The starting design is a nanobody that lays its CDR3 along a loop near the N-terminus of a CARD domain-containing protein from Branchiostoma, while all three CDRs and part of the framework meet the target's helices.

Target sequence: MAESAELDETVVWSRDCLRRHRVRILDNMNDVTVRQVLDRLAERMSDEERERILCDGQVGVTTNDRIRNLLDTLPTKGQRTIDAFKRALWDCDCRFLVTEIDQIERQRES

Starting nanobody: QLQLVESGGGLVQPGGSLRLSCEASGFTVSDYDMGWYRQAPGKQRELVAYISDRGNTAYADSVKGRFTISRDNAKNTVYLQMNSLRPEDTAIYYCAKITFSDSAPLHIYWGKGTPVTVSS

In silico complex, binder last:
């Protein structure tokens, strides 16, 4: 029968997608969120990578520095880690951000 | 089967108000994330308002302070109260059911939309 709701297909976030949306991600994460996201990525990042991202032993490190470090690390980790990052953002209350990026990327591909 | 039926759109003067309704069937709105999107002629469809299954709301910067998303679980209906309307709010407004899963991380189910025209 005629369908009254239309399903839209999902979008896979590429390394290029992360680059395109770098500023948007920076503007929408905070210190609590970056730590929660890293906790959810624990099985996909080494302790050394986590320490490099957080830089907790260094003076003057900002939240934006930590987010930049995360965004610089993700492209080196492969697609499954980028997929997990998207899921972690969703679970850490960045759902508007995830949905917004997906909509932009979906329309780019069509 | 899953249905999203939007209503309440129309022609309104700048500064006016409209309340959009989205009546859902085939699922319980409070179990899911829901949103309102809009698409103006020649523009990309954009998310304007969001309500999570836990009731947390978020808005696009362009509508903050003017639009309010809410739901009435007894009527299985989601609302968008639009105040202080501007010509740039002219668009077709779509209700959406938004789901996230491991195998297909983000699915959006759209209604058919309700047109809103803001013009003097």
């Amino acid at each position: 029968m005629a369908e009254s709701a239309e399903l839209d297909e999902t979008v896979v976030w590429s390394r290029d997608c992360l680059r395109r949306h770098r500023v948007r991600i920076l503007d929408n994460m905070n210190d609590v969120t970056v730590r929660q996201v890293l906790d959810r990525l624990a099985e996909r990042m080494s302790d050394e990578e986590r320490e490099r991202i957080l830089c907790d032993g260094q003076v003057g490190v900002t939240t934006n520095d930590r987010i930049r470090n995360l965004l610089d690390t993700l492209p080196t980790k492969g697609q499954r880690t980028i997929d997990a990052f998207k899921r972690a953002l969703w679970d850490c209350d960045c759902r508007f951000l995830v949905t917004e990026i997906d909509q932009i990327e979906r329309q780019r591909e069509s | 089967q899953l249905q999203l039926v939007e209503s309440g759109g129309g022609l309104v003067q700048p500064g006016g108000s409209l309340r959009l309704s989205c009546e859902a069937s085939g699922f319980t709105v409070s179990d899911y994330d829901m949103g309102w999107y809009r698409q103006a002629p020649g523009k990309q469809r954009e998310l304007v308002a969001y309500i999570s299954d836990r009731g947390n709301t978020a808005y696009a910067d362009s509508v903050k302070g003017r639009f309010t998303i809410s739901r009435d679980n007894a009527k299985n209906t989601v609302y968008l109260q639009m105040n202080s309307l501007r010509p740039e709010d002219t668009a077709i407004y779509y209700c959406a059911k938004i789901t996230f899963s491991d195998s297909a991380p983000l699915h959006i189910y759209w209604g058919k939309g309700t047109p809103v025209t803001v013009s003097s």

All structures and binding effects here are computed, and would need experiments to confirm them. Numbering is sequential along each chain, not an antibody scheme. Each edit is made to the parent sequence, the best nanobody so far.

## Histidine at 109

The binder's Tyr109 rests against target Leu7. Is histidine in place of Tyr109 worth pursuing? Not for predicted binding, which is about unchanged. Histidine keeps the contact, so either ring seems to serve.

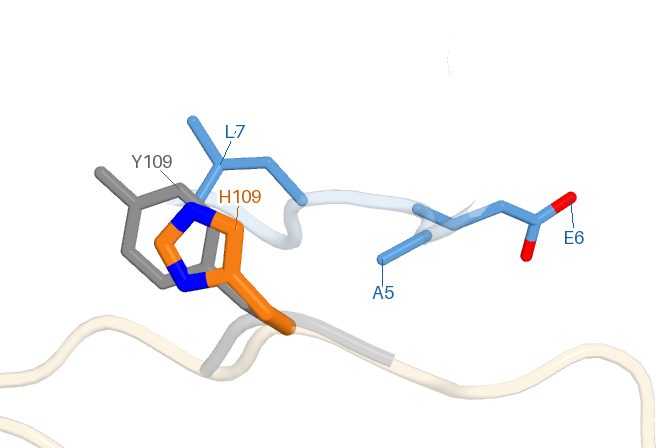
Histidine (orange) in place of Tyr109 (gray), with target Ala5, Glu6 and Leu7 in blue. Only one of the repeated predictions is pictured each time, with dashes for its possible hydrogen bonds; some don't hold up in repeat predictions, and the text doesn't count them.

## Histidine at 100

Phe100, in CDR3, lies against target Lys86, Arg87 and Trp90. With histidine in its place, which binds more tightly, variant or parent sequence? The parent sequence is predicted to. The variant has no reliable pose; perhaps a polar ring suits this patch less well.

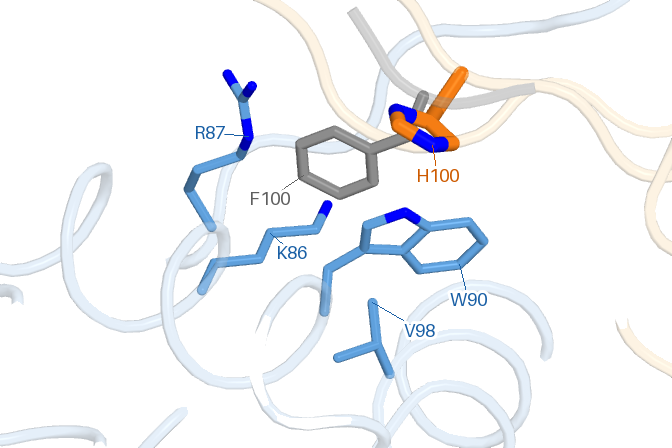
Histidine in place of Phe100, with target Lys86, Arg87 and Trp90.

## Serine at 53

Asp53, in CDR2, forms a salt bridge with target Arg95. How does serine in its place fare? Worse, in the prediction. Serine finds no steady partner, and binder Asp33 also loses its bridge to that arginine, suggesting that the charge pairing matters.

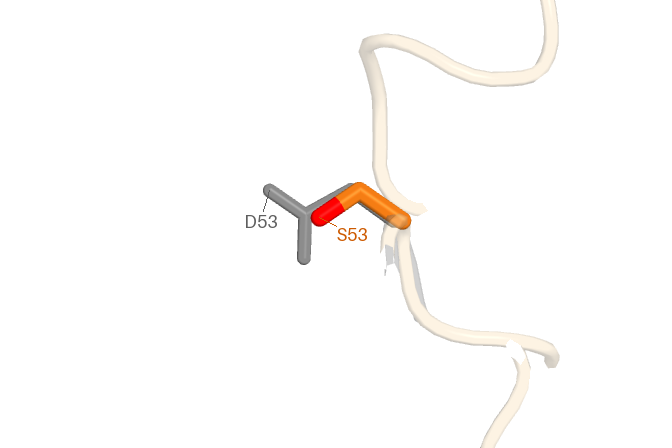
Serine in place of Asp53, with the old binder laid onto the new pose.

## Threonine at 106

The binder's Leu106 touches target Trp90, Thr99 and Asp102. Is threonine in its place worth taking further? Not for binding, which is computed to be much the same. The residue now hydrogen-bonds to target Asp102 and, through its backbone, Arg106, plausibly offsetting lost packing.

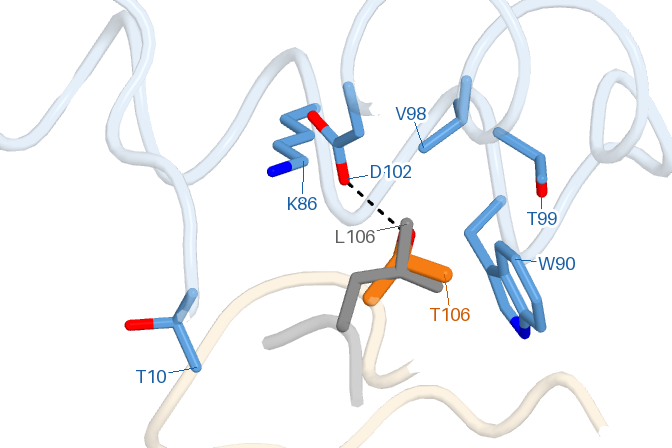
Threonine in place of Leu106, with target Trp90, Thr99 and Asp102.

## Serine at 50

Tyr50, in CDR2, covers target Arg95, Phe96 and Thr99. Compare serine in its place with the parent sequence: which holds tighter? Neither; their predicted binding looks equivalent. A new hydrogen bond from serine to target Arg95 may compensate for the ring.

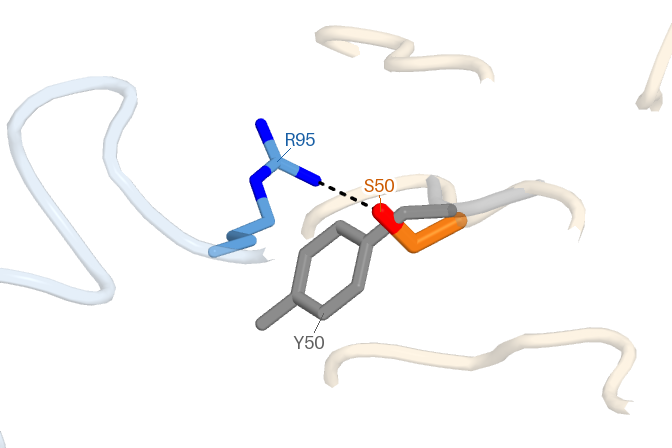
Serine in place of Tyr50, overlaid in the new pose beside target Arg95.

## Aspartate at 100

How does aspartate in place of Phe100 fare, where the ring meets target Lys86, Arg87 and Trp90? Far worse, as modelled, and the variant cannot be placed with confidence. Despite its positive charges, this patch apparently prefers a nonpolar partner.

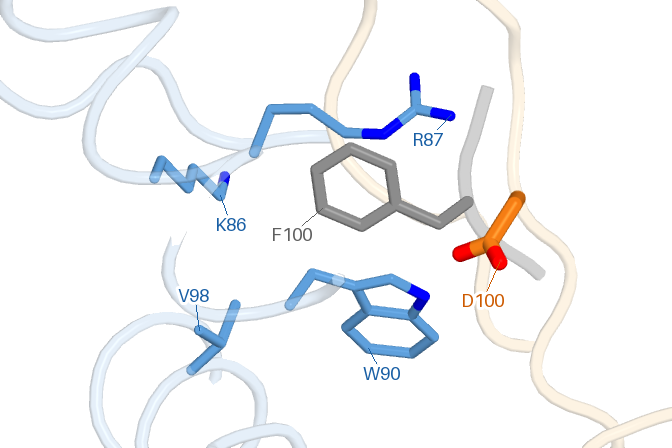
Aspartate in place of Phe100, laid onto the earlier pose beside target Lys86, Arg87 and Trp90.

## Serine at 33

Asp33, in CDR1, touches target Trp90 and pairs with target Arg95. Is serine in its place worth pursuing? No, predicted binding is far worse. The pose is uncertain, though losing the salt bridge is a plausible cause.

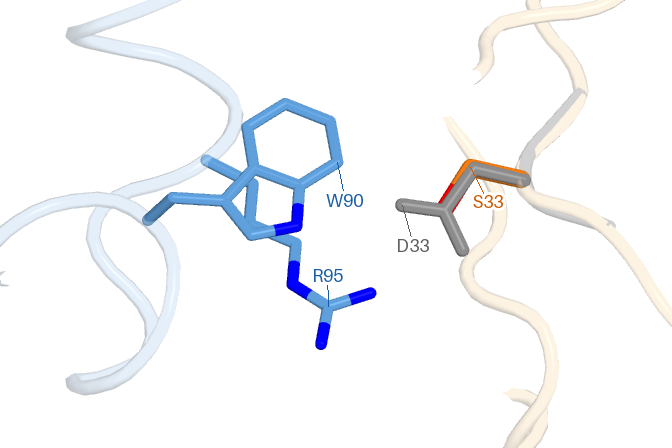
Serine in place of Asp33, laid onto the earlier pose beside target Trp90 and Arg95.

## Serine at 98

Ile98, in CDR3, sits against target Trp90 and Thr99. With serine in its place, which design binds more tightly? The parent sequence, by a wide predicted margin. No dependable pose emerges; small, polar serine may leave a gap beside the tryptophan.

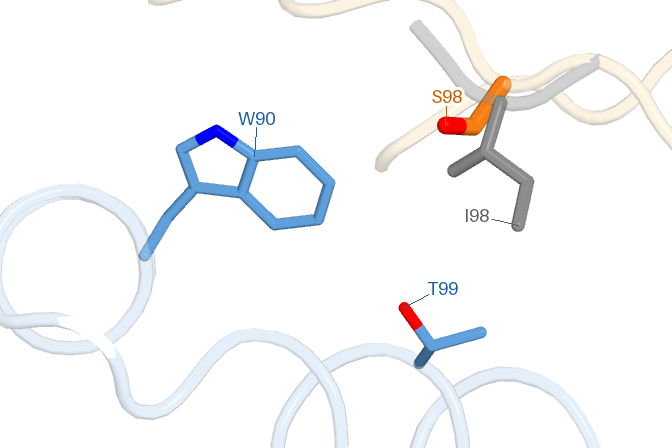
Serine in place of Ile98, laid onto the earlier pose beside target Trp90 and Thr99.

## Valine at 100

How does valine in place of Phe100 fare against target Lys86, Arg87 and Trp90? It is expected to bind worse. Valine reaches only the arginine, so this position seems to need size as well as nonpolar character.

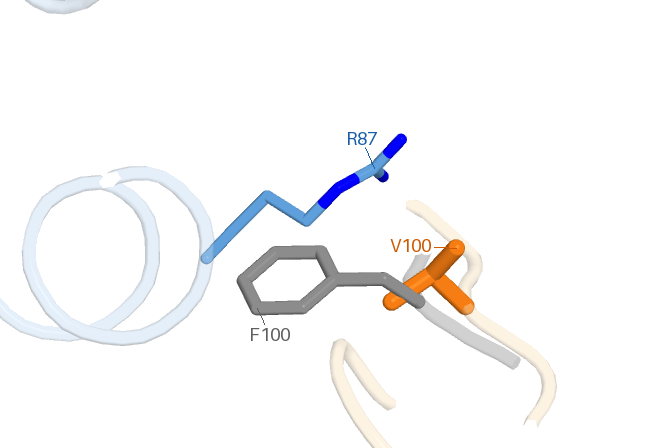
Valine in place of Phe100, overlaid in the new pose beside target Arg87.

## Phenylalanine at 52

Ser52, in CDR2, just grazes target Arg95. Is phenylalanine in its place worth pursuing? No, computed binding is worse. The ring lies against the arginine, perhaps crowding it, and binder Arg45 loses a backbone hydrogen bond to target Gln107.

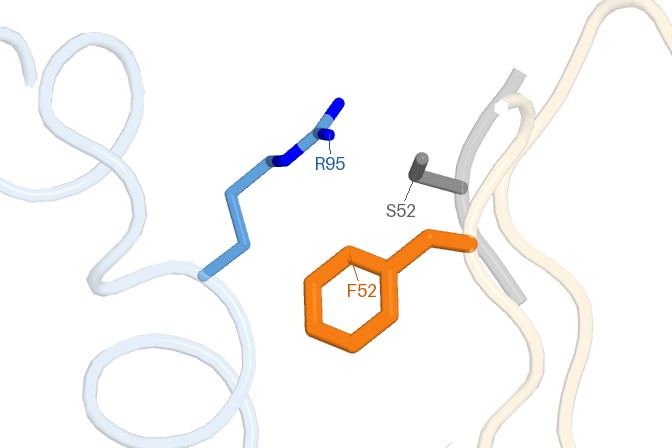
Phenylalanine in place of Ser52, with target Arg95.

## Leucine at 105

Pro105, in CDR3, touches target Thr10. Compare leucine in its place with the parent sequence: which binds more tightly? The variant is predicted to, and becomes the parent sequence. Leucine reaches target Val11 and Val12, and may also free the backbone from proline's constraint.

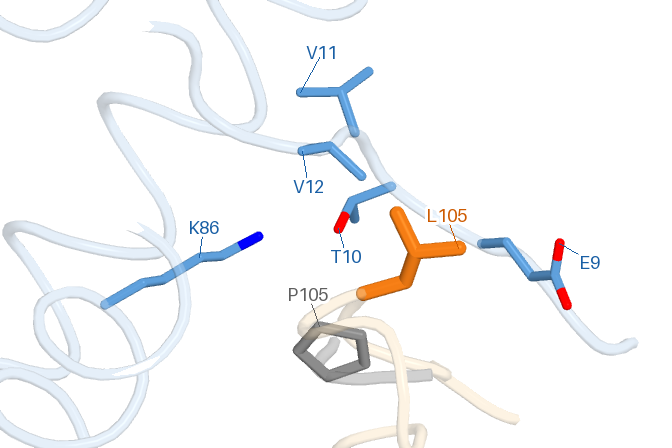
Leucine in place of Pro105, with target Thr10, Val11 and Val12.

## Threonine at 104

The binder's Ala104 touches target Asp83, and its backbone hydrogen-bonds to target Lys86. How does threonine in its place fare? Worse, by prediction. It keeps the first contact but loses the hydrogen bond, possibly because a branched side chain shifts the loop.

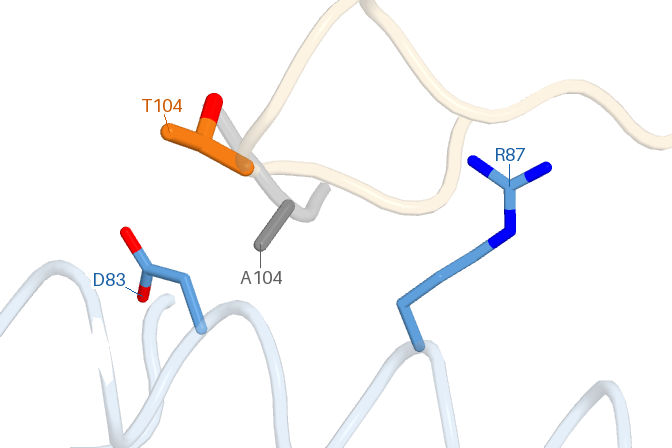
Threonine in place of Ala104, with target Asp83 and Arg87.

## Phenylalanine at 107

The binder's His107 now touches target Leu7 and hydrogen-bonds to target Glu9. Is phenylalanine in its place worth pursuing? Yes, predicted binding is far better, and the edit joins Leu105 in the parent sequence. The ring settles against target Leu7 and Thr10, where nonpolar packing apparently outweighs the hydrogen bond.

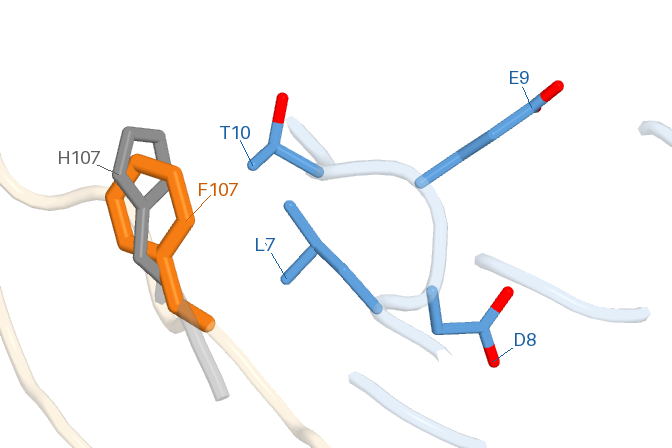
Phenylalanine in place of His107, with target Leu7, Glu9 and Thr10.

## Tryptophan at 59

Tyr59, in CDR2, only brushes target Phe96. With tryptophan in its place, which design holds tighter? The parent sequence does, as modelled. Tryptophan's contact is just as marginal, and binder Trp110 leaves target Gln103; the contacts offer no clear explanation.

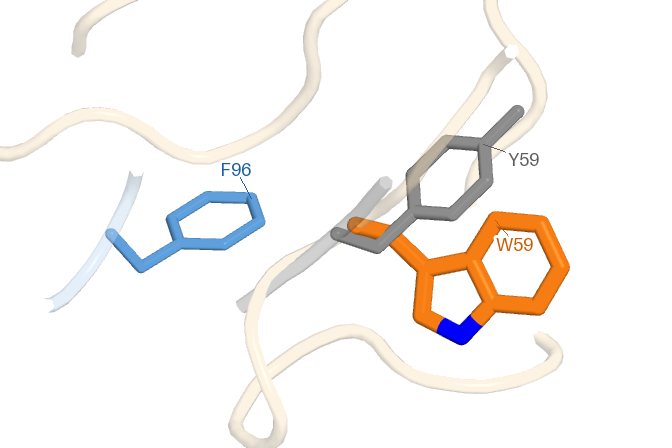
Tryptophan in place of Tyr59, overlaid in the new pose beside target Phe96.

## Phenylalanine at 108

The binder's Ile108 hydrogen-bonds, backbone to backbone, with target Asp8. How does phenylalanine in its place fare? Far worse, in the prediction. That bond survives and the ring reaches target Thr99, but binder Leu2 and Leu4 lose contacts with target Ala5, suggesting that the bulk displaces the target's loop.

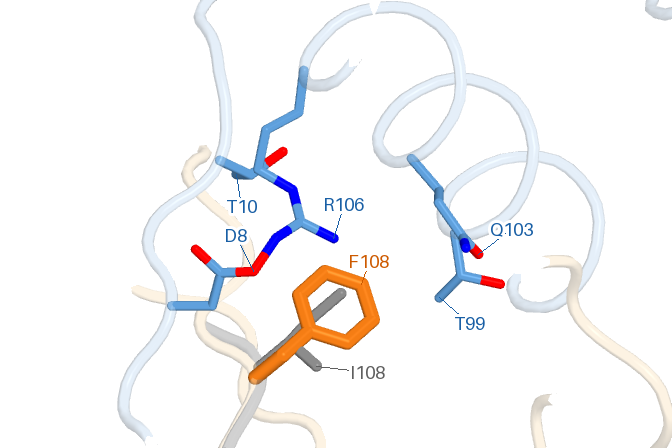
Phenylalanine in place of Ile108, with target Asp8, Thr99 and Gln103.

## Serine at 105

In the current parent sequence, Leu105 rests on target Thr10. Is serine in its place worth pursuing? No, it is expected to bind worse. Serine scarcely reaches that threonine, and binder Phe107 loses it too, so a larger nonpolar side chain probably steadies this stretch.

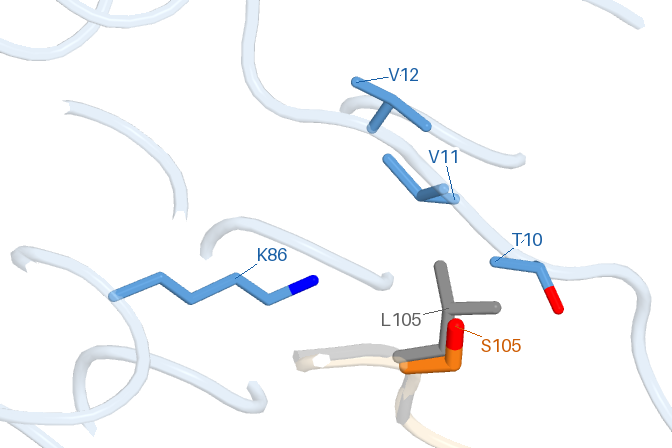
Serine in place of Leu105, with target Thr10, Val11 and Val12.

## Proline at 105

Proline in place of Leu105 restores the starting residue beside target Thr10. Which binds more tightly, variant or parent sequence? The parent sequence, by a large computed margin. Proline still touches the threonine, but contacts with target Ala5 are lost; its rigid backbone may be responsible.

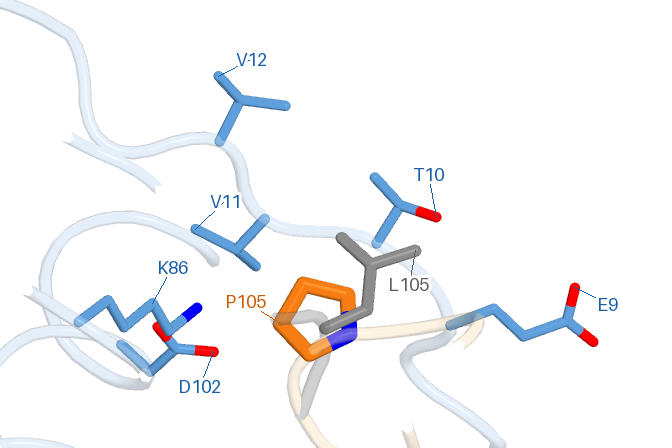
Proline in place of Leu105, with target Thr10, Val11 and Val12.

## Tryptophan at 108

How does tryptophan fare in place of Ile108, the backbone partner of target Asp8? Predicted binding is far worse. Tryptophan keeps the bond and presses on target Asp8, Thr10 and Asp102, yet contacts with target Ala5 go, as with phenylalanine. Large rings seem to disturb the fit here.

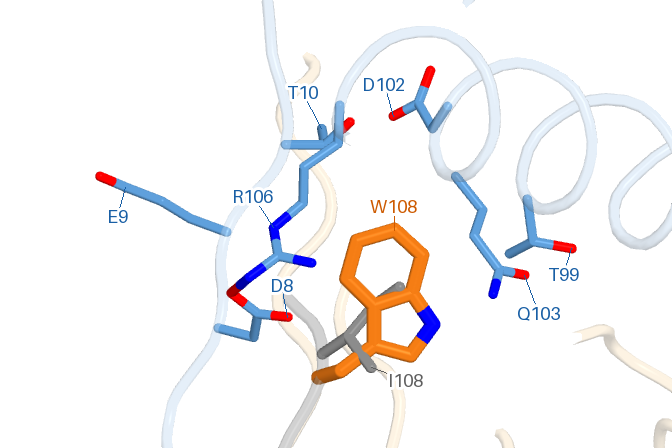
Tryptophan in place of Ile108, with target Asp8, Thr10 and Asp102.

## Serine at 107

The binder's Phe107 lies on target Leu7 and Thr10. Is serine in its place worth pursuing? No, modelled binding is far worse. Like histidine, serine hydrogen-bonds to target Glu9, which again appears a poor substitute for nonpolar packing.

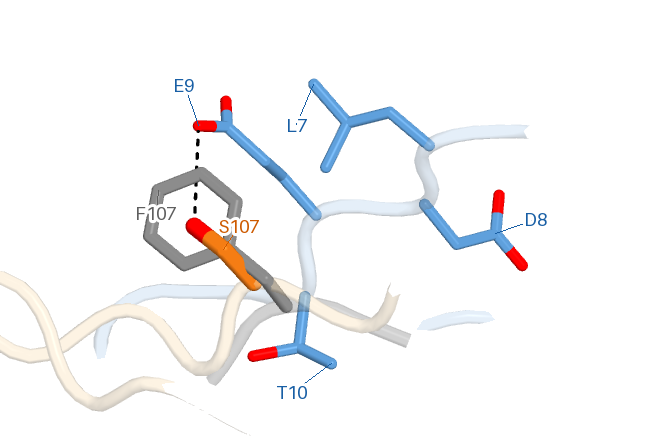
Serine in place of Phe107, with target Leu7, Glu9 and Thr10.

## What the target wants

The best design carries leucine in place of Pro105 and phenylalanine in place of His107. Its modelled interface is confident, and it is predicted to bind far better than the start.

Final nanobody: QLQLVESGGGLVQPGGSLRLSCEASGFTVSDYDMGWYRQAPGKQRELVAYISDRGNTAYADSVKGRFTISRDNAKNTVYLQMNSLRPEDTAIYYCAKITFSDSALLFIYWGKGTPVTVSS

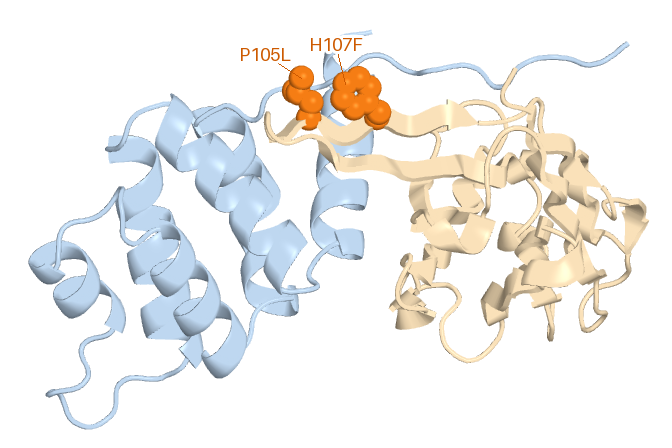
The final complex, with the target pale blue, the binder pale orange and the changed side chains as orange spheres.

Along the target's N-terminal loop, the predictions favor nonpolar binder side chains, leucine at 105 and phenylalanine at 107, beside the backbone pairing of Ile108. Around target Trp90, they favor the binder's Phe100 and Ile98, although the latter is not a clear contact in the final model. Facing target Arg95, they favor keeping the binder's acidic Asp33 and Asp53.

Binder positions 50, 106 and 109 each tolerate the one replacement tried. The predictions argue against proline or serine at 105, polar residues at 107, smaller or polar residues at 100, large rings at 108, and added bulk at 52, 59 or 104.